A tyrosine sits on a helix of the target, a pentatricopeptide repeat-containing protein from Rotaria, offering both an aromatic ring and a hydroxyl group. Beside it lies a largely hydrophobic patch with charged residues at its rim.

The target sequence: MLNYYSTKRKKKTLATYGAMMKGYIKNNMPNQAIDLFYKIENPDKIIIMFVFNACASLGTSEALDLTKKTLEKMPKTFYSDSYILCSVLDALMTCGDVKYAESIYNSSTNKTLPMYGAMMKGNPLILIIKCINRASTS

The starting design, an 84-residue minibinder: MSKEEKEREKEIKELEKRLDKLVKKLEKAENLDEWIDAGMRFAIVMLRLKQLAEKSPNKEETLKKVDKSIKIAKKKLKELMKEQ

Here is the predicted structure of the unmutated complex.
Amino acid sequence: MLNYYSTKRKKKTLATYGAMMKGYIKNNMPNQAIDLFYKIENPDKIIIMFVFNACASLGTSEALDLTKKTLEKMPKTFYSDSYILCSVLDALMTCGDVKYAESIYNSSTNKTLPMYGAMMKGNPLILIIKCINRASTS
Amino acid sequence: MSKEEKEREKEIKELEKRLDKLVKKLEKAENLDEWIDAGMRFAIVMLRLKQLAEKSPNKEETLKKVDKSIKIAKKKLKELMKEQ
């Protein structure tokens, strides 16, 4: 009973912060999304994904540091989540640590097509297209 | 040439070989799933080449090769997307 009540209040609060962070990122205001993140005591998987997305929007050395700190602190079970994996790869590649991104990609337990193919076709494609556009000279 | 410069140019040549192999794999992809795996590896190699090329005397030549590879990859992706 108390656990249910506490969980419901936590979801309500995290959902509000998540919606605000998503809005800031969409409006090209990633620093504001990060400022909100620091107010959250127990971020969930969705909040953590938005941290990586905000870092990918910034592409700075400070964002790289935050990406790596967040990666160290997050549960290892999150690495199997295809949305988290894509967000981490996007943040690392955008912030300039492409070798670390490759290391994470190669070490993923499900680097076969089934891991990110069927359920993640849109997200991997978006990341690949984003990287292609970033590398294009024409 | 310094030791660092020689190591950089060696890595560029190695990555260009990897890029060529990946472009062929993308061209041979029969479905979107096959394209996505090669495409992710292609994106990684391409971005690393761009990083290294910034300090290379052959920057312009390397980036033109990357751009040519991008056009091939995009063309194949468009073909596969029409089938999906």

That tyrosine is the target's Tyr105, and the binder faces it mainly with its second helix. All structures and outcomes here are computed predictions rather than measurements, so real binding may differ.

Can N58K be regarded as beneficial for engagement of the target? The binder's Asn58 sits in a loop, with no lasting target contact. The replacement is predicted to be inconsequential, and the starting design remains the running best. The lysine finds no partner either, which probably explains the indifference.

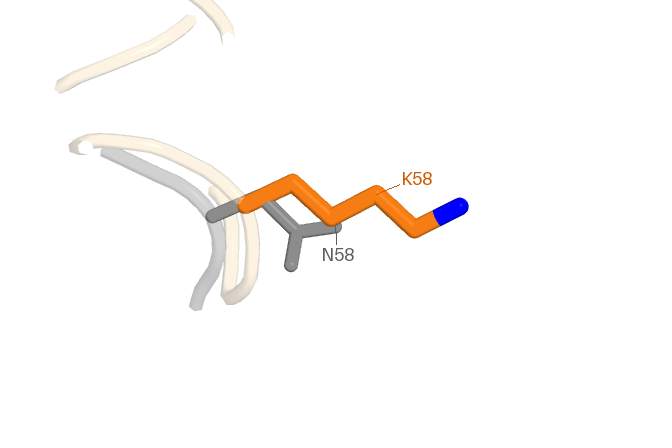
N58K with the old side chain in gray and the new in orange; target residues, blue in close-ups, are too distant to appear. Here and below, any dashes link polar atoms that lie close in one sampled model; the discussion ignores those that don't recur across predictions.

Does I44F give this binder better affinity than the running best has? Ile44, on the binder's second helix, rests against the target's Glu102 and Tyr105. Yes, predicted affinity is far better, and this candidate becomes the running best. The phenylalanine keeps those neighbours and also reaches the target's Met93, Val98 and Ala101, while binder Ile70 loses touch with target Ser136. The ring seems to fill a hydrophobic hollow that isoleucine leaves partly empty.

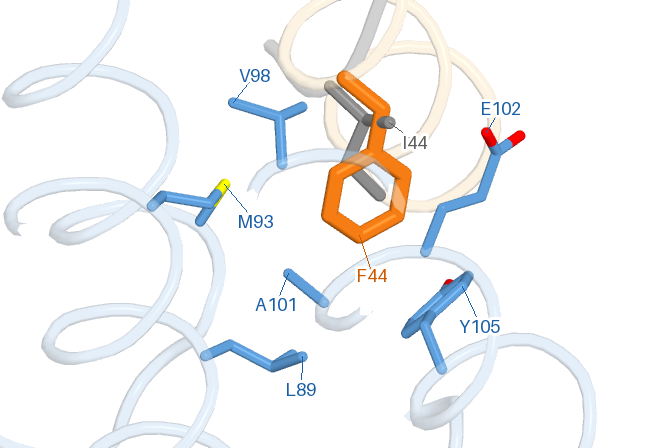
I44F among the target's Met93, Val98, Ala101, Glu102 and Tyr105.

Following R41H, how does the binder compare with the running best? Its Arg41, on the second helix, lies against the target's Tyr105 and hydrogen-bonds to Asn106. The candidate is expected to bind comparably, so arginine stays. Histidine keeps the tyrosine contact without the hydrogen bond, suggesting that this bond contributes little.

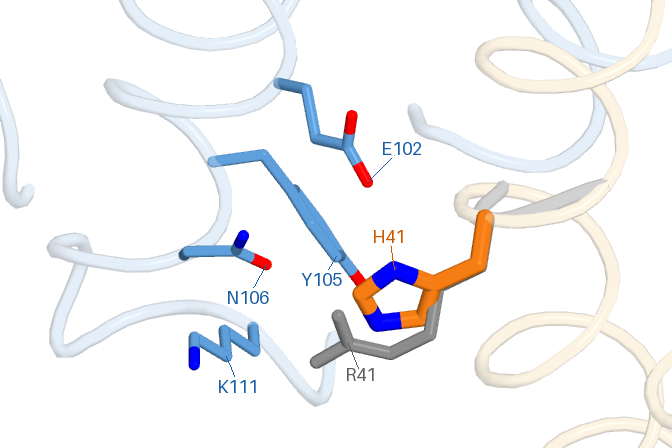
R41H beside the target's Glu102, Tyr105, Asn106 and Lys111.

Does the I36T variant outperform the running best? Ile36, early in the binder's second helix, touches the target's Pro124 and Leu125. No, they are predicted to perform alike, and isoleucine is retained. Threonine meets the same residues, perhaps because it shares isoleucine's branching near the backbone.

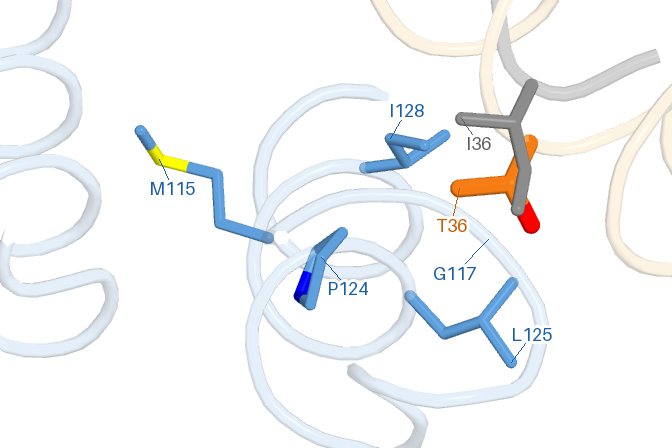
I36T near the target's Pro124, Leu125 and Ile128.

Does M40W reduce the binder's affinity? Its Met40 extends from the second helix among the target's Met93, Tyr105, Leu127 and Ile128. Yes, predicted affinity falls sharply, and methionine stays.

Tryptophan keeps those partners and adds the target's Leu89 and Leu113. Elsewhere, binder Leu47 gains target Ala135 and binder Lys74 bonds to target Asn133, but the binder's Ala43 and Met46 leave target Cys131, and its Leu77 leaves target Leu125. The bulky, rigid ring may shift the binder's seating, so that more local contact brings a poorer overall fit.

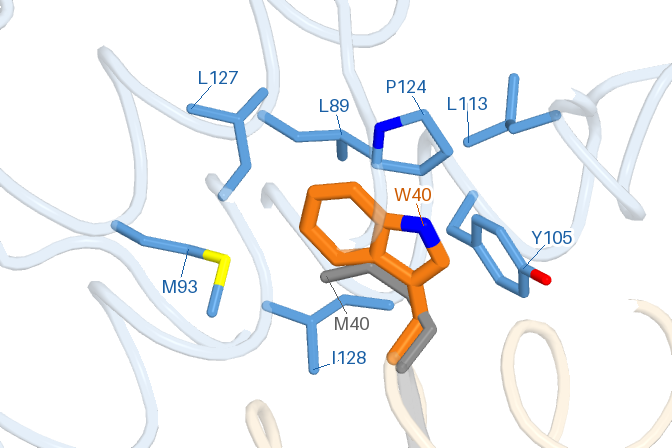
M40W among the target's Leu89, Met93, Tyr105, Leu113, Leu127 and Ile128.

What happens to binding if we go with D37M? Asp37, on the binder's second helix, hydrogen-bonds to the target's Tyr105. Predicted binding gets much weaker, and the replacement is dropped. This candidate cannot be placed reliably on the target, so its contacts are unknown. A plausible cause is that methionine cannot match a carboxylate as a partner for the tyrosine hydroxyl.

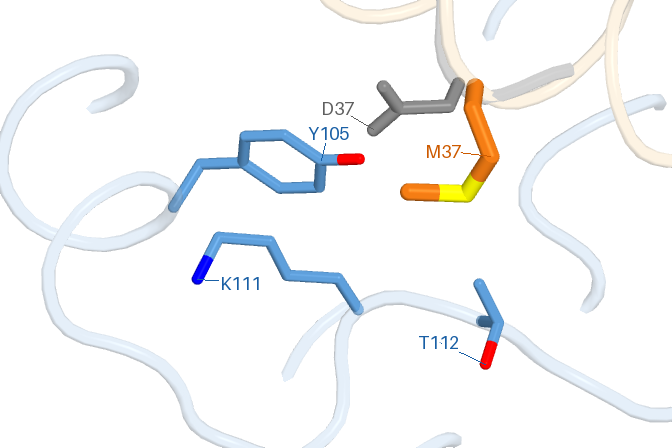
D37M laid onto the earlier design's pose, with the target's Tyr105, Lys111 and Thr112.

Can L47K be counted as beneficial? Leu47, further along the binder's second helix, nestles against the target's Met93, Val98 and Cys131. No, it is predicted to be highly detrimental, so leucine remains. Lysine still touches Met93 and Val98 but loses Cys131, as does binder Met46. Binder Trp35 also parts from target Leu125, while binder Arg48 gains Val98. The likely cost is bringing a charge onto a hydrophobic surface, where it sheds water without finding a countercharge.

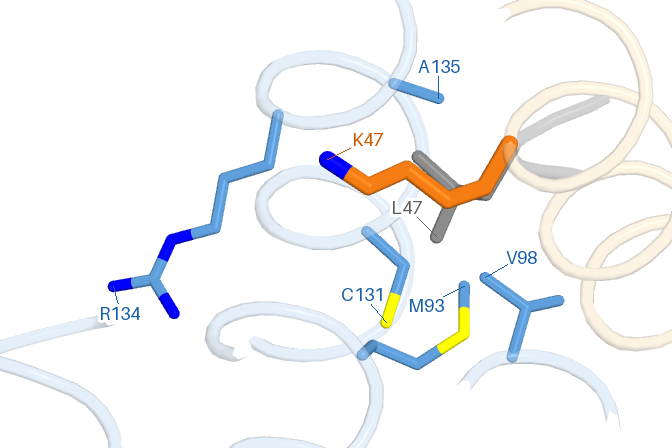
L47K with the target's Met93, Val98, Cys131, Arg134 and Ala135.

Does E60P give better affinity than the running best has? Glu60, at the start of the binder's third helix, has no regular partner on the target. No, predicted affinity is about equal, and glutamate stays. Proline likewise stays clear of the target. Although it often breaks helices, it tends to be tolerated in a first turn, which may apply here.

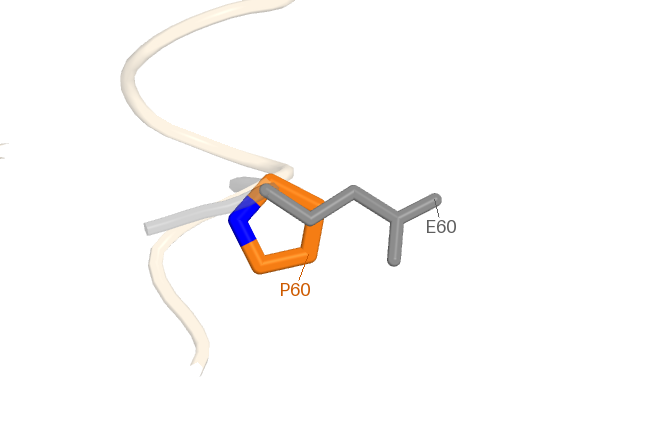
E60P, with no target residue near enough to be drawn.

Following D33E, how does binding compare? Asp33, near the start of the binder's second helix, forms a salt bridge with target Lys121 in the starting design but has no persistent contact in the running best. Modelled binding is comparable, and aspartate is kept. Glutamate finds no stable partner either, so extra reach with the same charge apparently offers nothing.

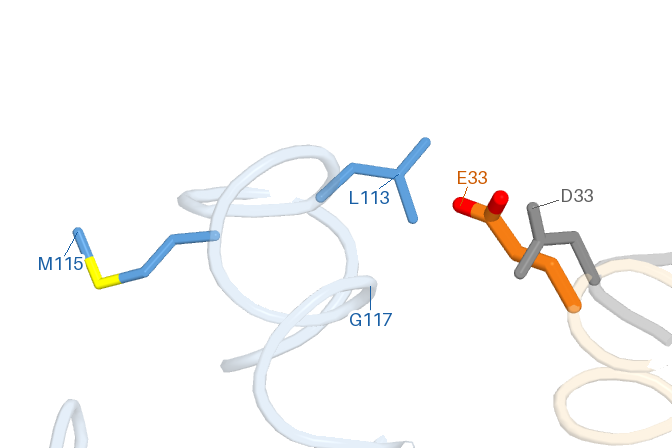
D33E near the target's Leu113, Met115 and Gly117.

Does the A43V variant outperform the running best? Ala43, midway along the binder's second helix, touches only the target's Cys131. Yes, it is predicted to bind better, and it becomes the running best, carrying I44F with it. Valine keeps Cys131 and adds the target's Met93 and Ile128, although binder Leu47 gives up its own contact with Cys131. The extra methyl groups probably fill a small hydrophobic gap.

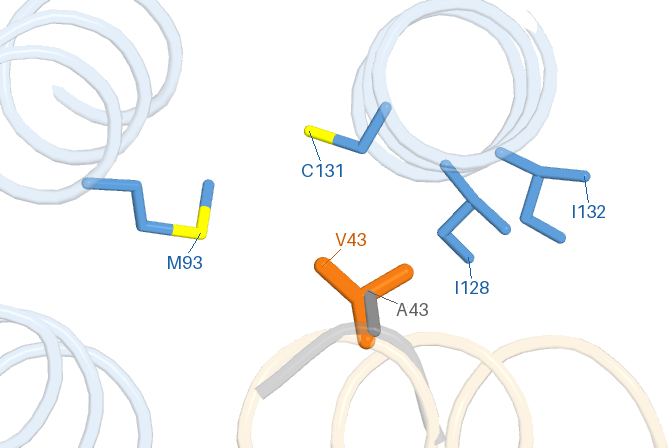
A43V among the target's Met93, Ile128, Cys131 and Ile132.

Does R48F reduce affinity? Arg48, on the binder's second helix, lies against the target's Lys99, with their positive charges close together. Yes, predicted affinity decreases, so arginine stays.

Phenylalanine touches the target's Val98 and Lys99. The binder's Lys50 and Lys74 gain hydrogen bonds to target Ser138 and Asn133 respectively, and target Ile132 trades binder Met46 for Ile70. Removing a repulsion sounds helpful, and these contacts do not readily explain the decline.

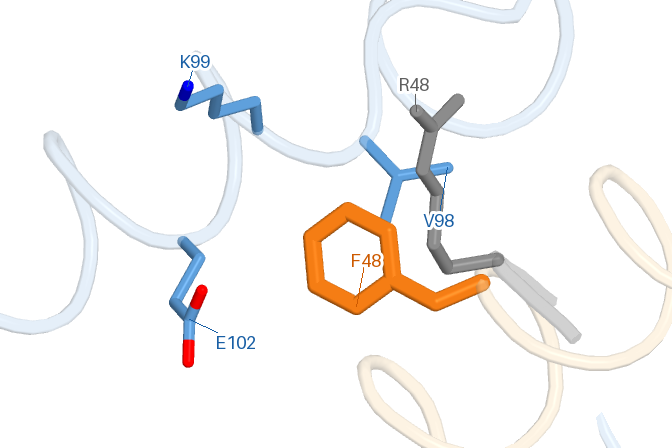
R48F beside the target's Val98, Lys99 and Glu102.

What happens if we go with M40V? The binder's Met40 still lies among the target's Met93, Tyr105, Leu127 and Ile128. Binding is predicted to weaken, and the running best is unchanged. Valine holds on to Tyr105 and Ile128 but loses Met93 and Leu127. Where tryptophan seems too bulky for this pocket, valine seems too short.

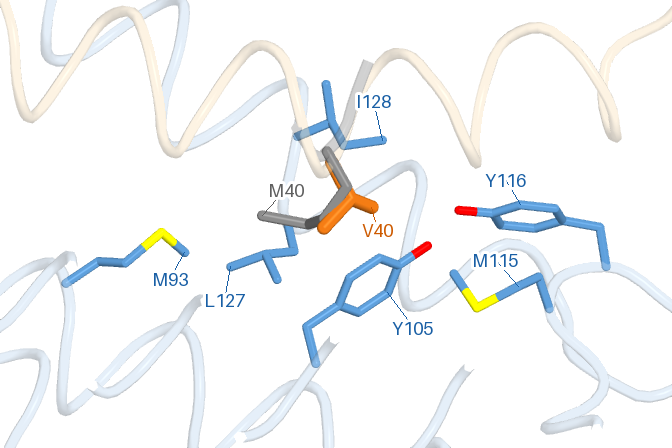
M40V with the target's Met93, Tyr105, Leu127 and Ile128.

Can I36T be regarded as beneficial now that the binder carries Val43? In this running best, its Ile36 touches only the target's Pro124. No, the replacement is now predicted to be detrimental, and it is left behind. Threonine touches both Pro124 and Leu125, as it did before, so the contacts offer no clear reason. A replacement that is neutral in one design need not be neutral in a close relative.

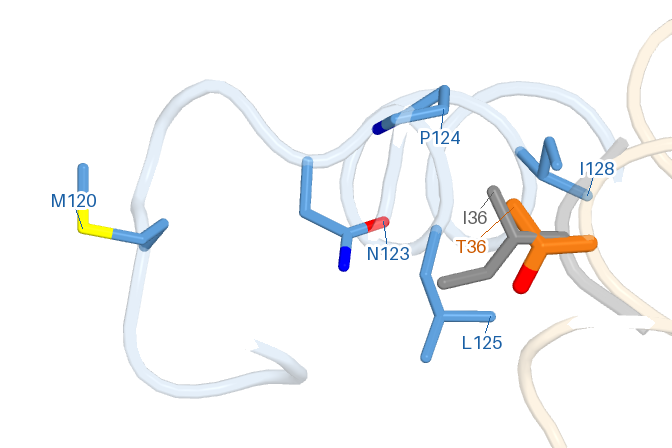
I36T near the target's Met120, Asn123, Pro124, Leu125 and Ile128.

Does F44V give better affinity than the running best has? The binder's Phe44 is surrounded by the target's Met93, Val98, Ala101, Glu102 and Tyr105. No, computed affinity is far poorer, and phenylalanine stays.

Valine retains only Glu102. Binder Asp37 also loses its hydrogen bond to Tyr105, and binder Met40 loses Met93, while new links form from binder Ile36 to target Ile128 and from binder Lys74 to target Asn133. The ring appears both to fill the hollow and to help seat its neighbours.

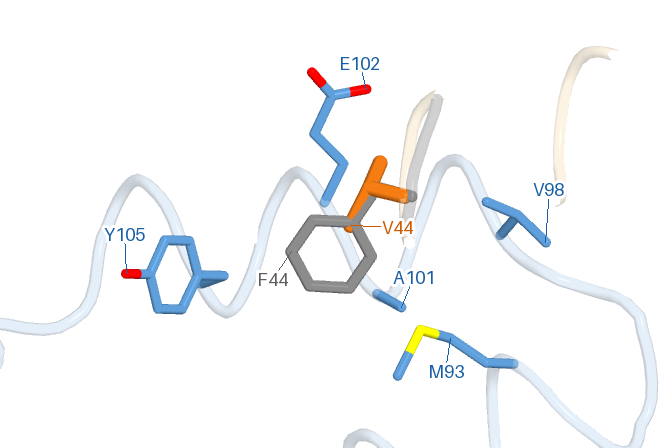
F44V among the target's Met93, Val98, Ala101, Glu102 and Tyr105.

Following K50R, how does the binder compare? Its Lys50, late in the second helix, hydrogen-bonds to the backbone of the target's Ala135. It is expected to bind comparably, so lysine is kept. Arginine makes the same bond, and a backbone carbonyl is presumably served equally well by either donor.

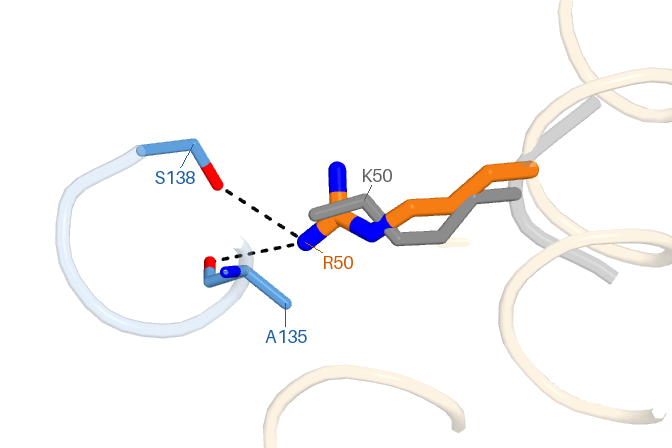
K50R beside the target's Ala135 and Ser138.

Does the D37M variant outperform the running best when both have Val43? The binder's Asp37 still hydrogen-bonds to the target's Tyr105. No, it is predicted to underperform by a wide margin, and aspartate remains. Again no trustworthy arrangement of the complex emerges. The repetition strengthens the inference that the tyrosine hydroxyl needs a polar partner here.

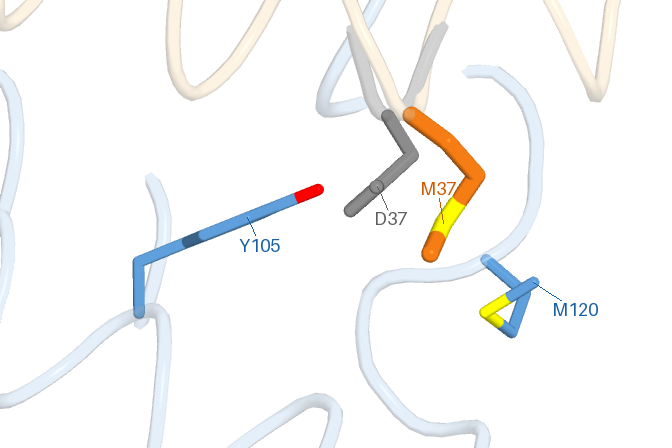
D37M laid onto the earlier design's pose, with the target's Tyr105 and Met120.

Does K74G reduce affinity? Lys74, on the binder's third helix, leans on the target's Ile132. No, predicted affinity seems steady, and the running best stands. Glycine makes no lasting contact, and binder Phe42 also loses Ile132, which suggests that these contacts bear little of the load.

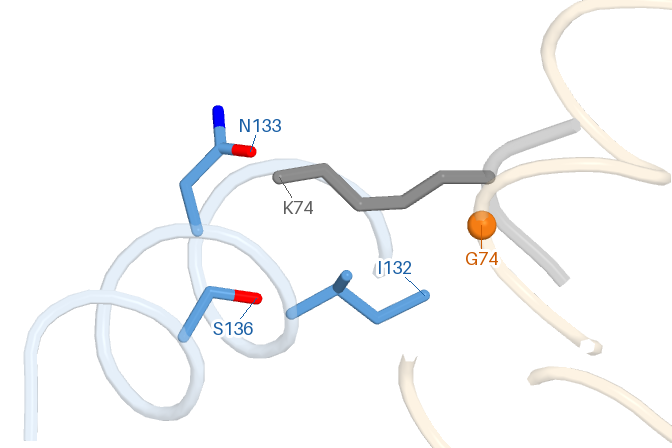
K74G near the target's Ile132, Asn133 and Ser136.

What happens to binding with M40Q? Here we return to the binder's Met40 and its target partners Met93, Tyr105, Leu127 and Ile128. Predicted binding gets far weaker, so methionine stays. The placement of this candidate is too uncertain for its contacts to be read. Glutamine is close to methionine in length but ends in a polar amide, so size alone is probably not enough.

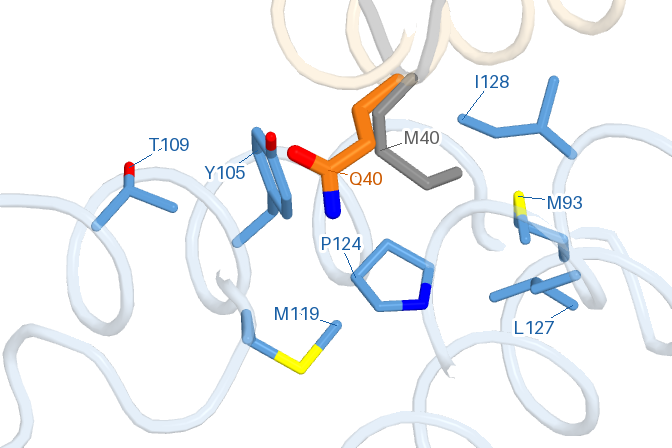
M40Q laid onto the earlier design's pose, with the target's Met93, Tyr105, Leu127 and Ile128.

Can M40E be regarded as beneficial? It replaces the same binder methionine, lying against the target's Met93, Tyr105, Leu127 and Ile128. No, it is predicted to be strongly detrimental and is not carried forward. Glutamate touches only Tyr105 and Ile128, and it hydrogen-bonds to the tyrosine while binder Asp37 loses that bond. It seems merely to take over an existing interaction, at the price of placing a charge in hydrophobic surroundings.

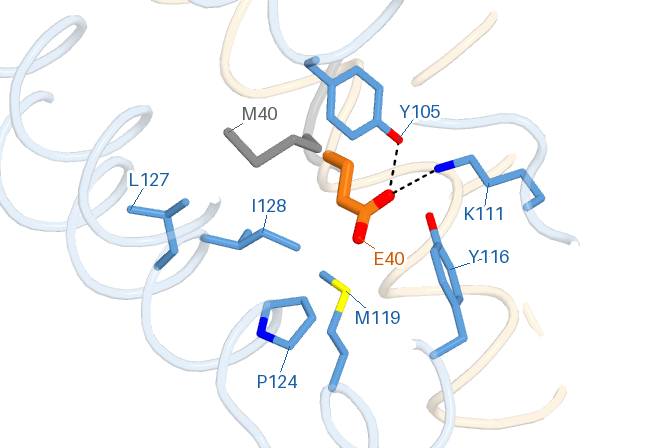
M40E with the target's Tyr105, Pro124, Leu127 and Ile128.

The best design overall carries I44F and A43V: MSKEEKEREKEIKELEKRLDKLVKKLEKAENLDEWIDAGMRFVFVMLRLKQLAEKSPNKEETLKKVDKSIKIAKKKLKELMKEQ

It is predicted to bind far better than the starting design, and its interface is modelled with confidence.

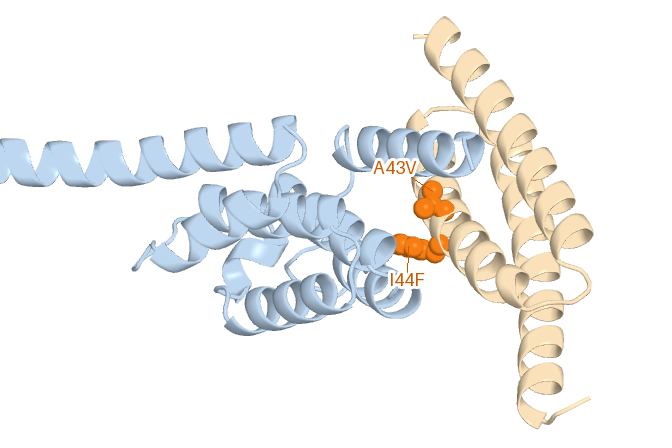
The whole final complex, with the target pale blue, the binder pale orange and the side chains from I44F and A43V as orange spheres.

What, then, does this target want from a binder? The predictions favor a closely fitted hydrophobic stripe along the binder's second helix, at positions 40, 43, 44 and 47, all converging on the target's Met93. Among the residues tried, position 44 does best with an aromatic ring that spans from target Val98 to Tyr105, and position 43 with a small branched side chain against target Ile128 and Cys131. Position 40 favors long, flexible, nonpolar methionine, and position 47 favors leucine over lysine. Beside this stripe, the predictions favor keeping binder Asp37 as the hydrogen-bond partner of target Tyr105.

Binder positions 33, 41, 50, 58, 60 and 74 each tolerate the replacement tried, without predicted gain, while Ile36 and Arg48 are better retained. The predictions argue against putting charged or polar groups into the stripe, shrinking positions 40 or 44, crowding position 40 with a large ring, and trading Asp37 for a hydrophobic side chain.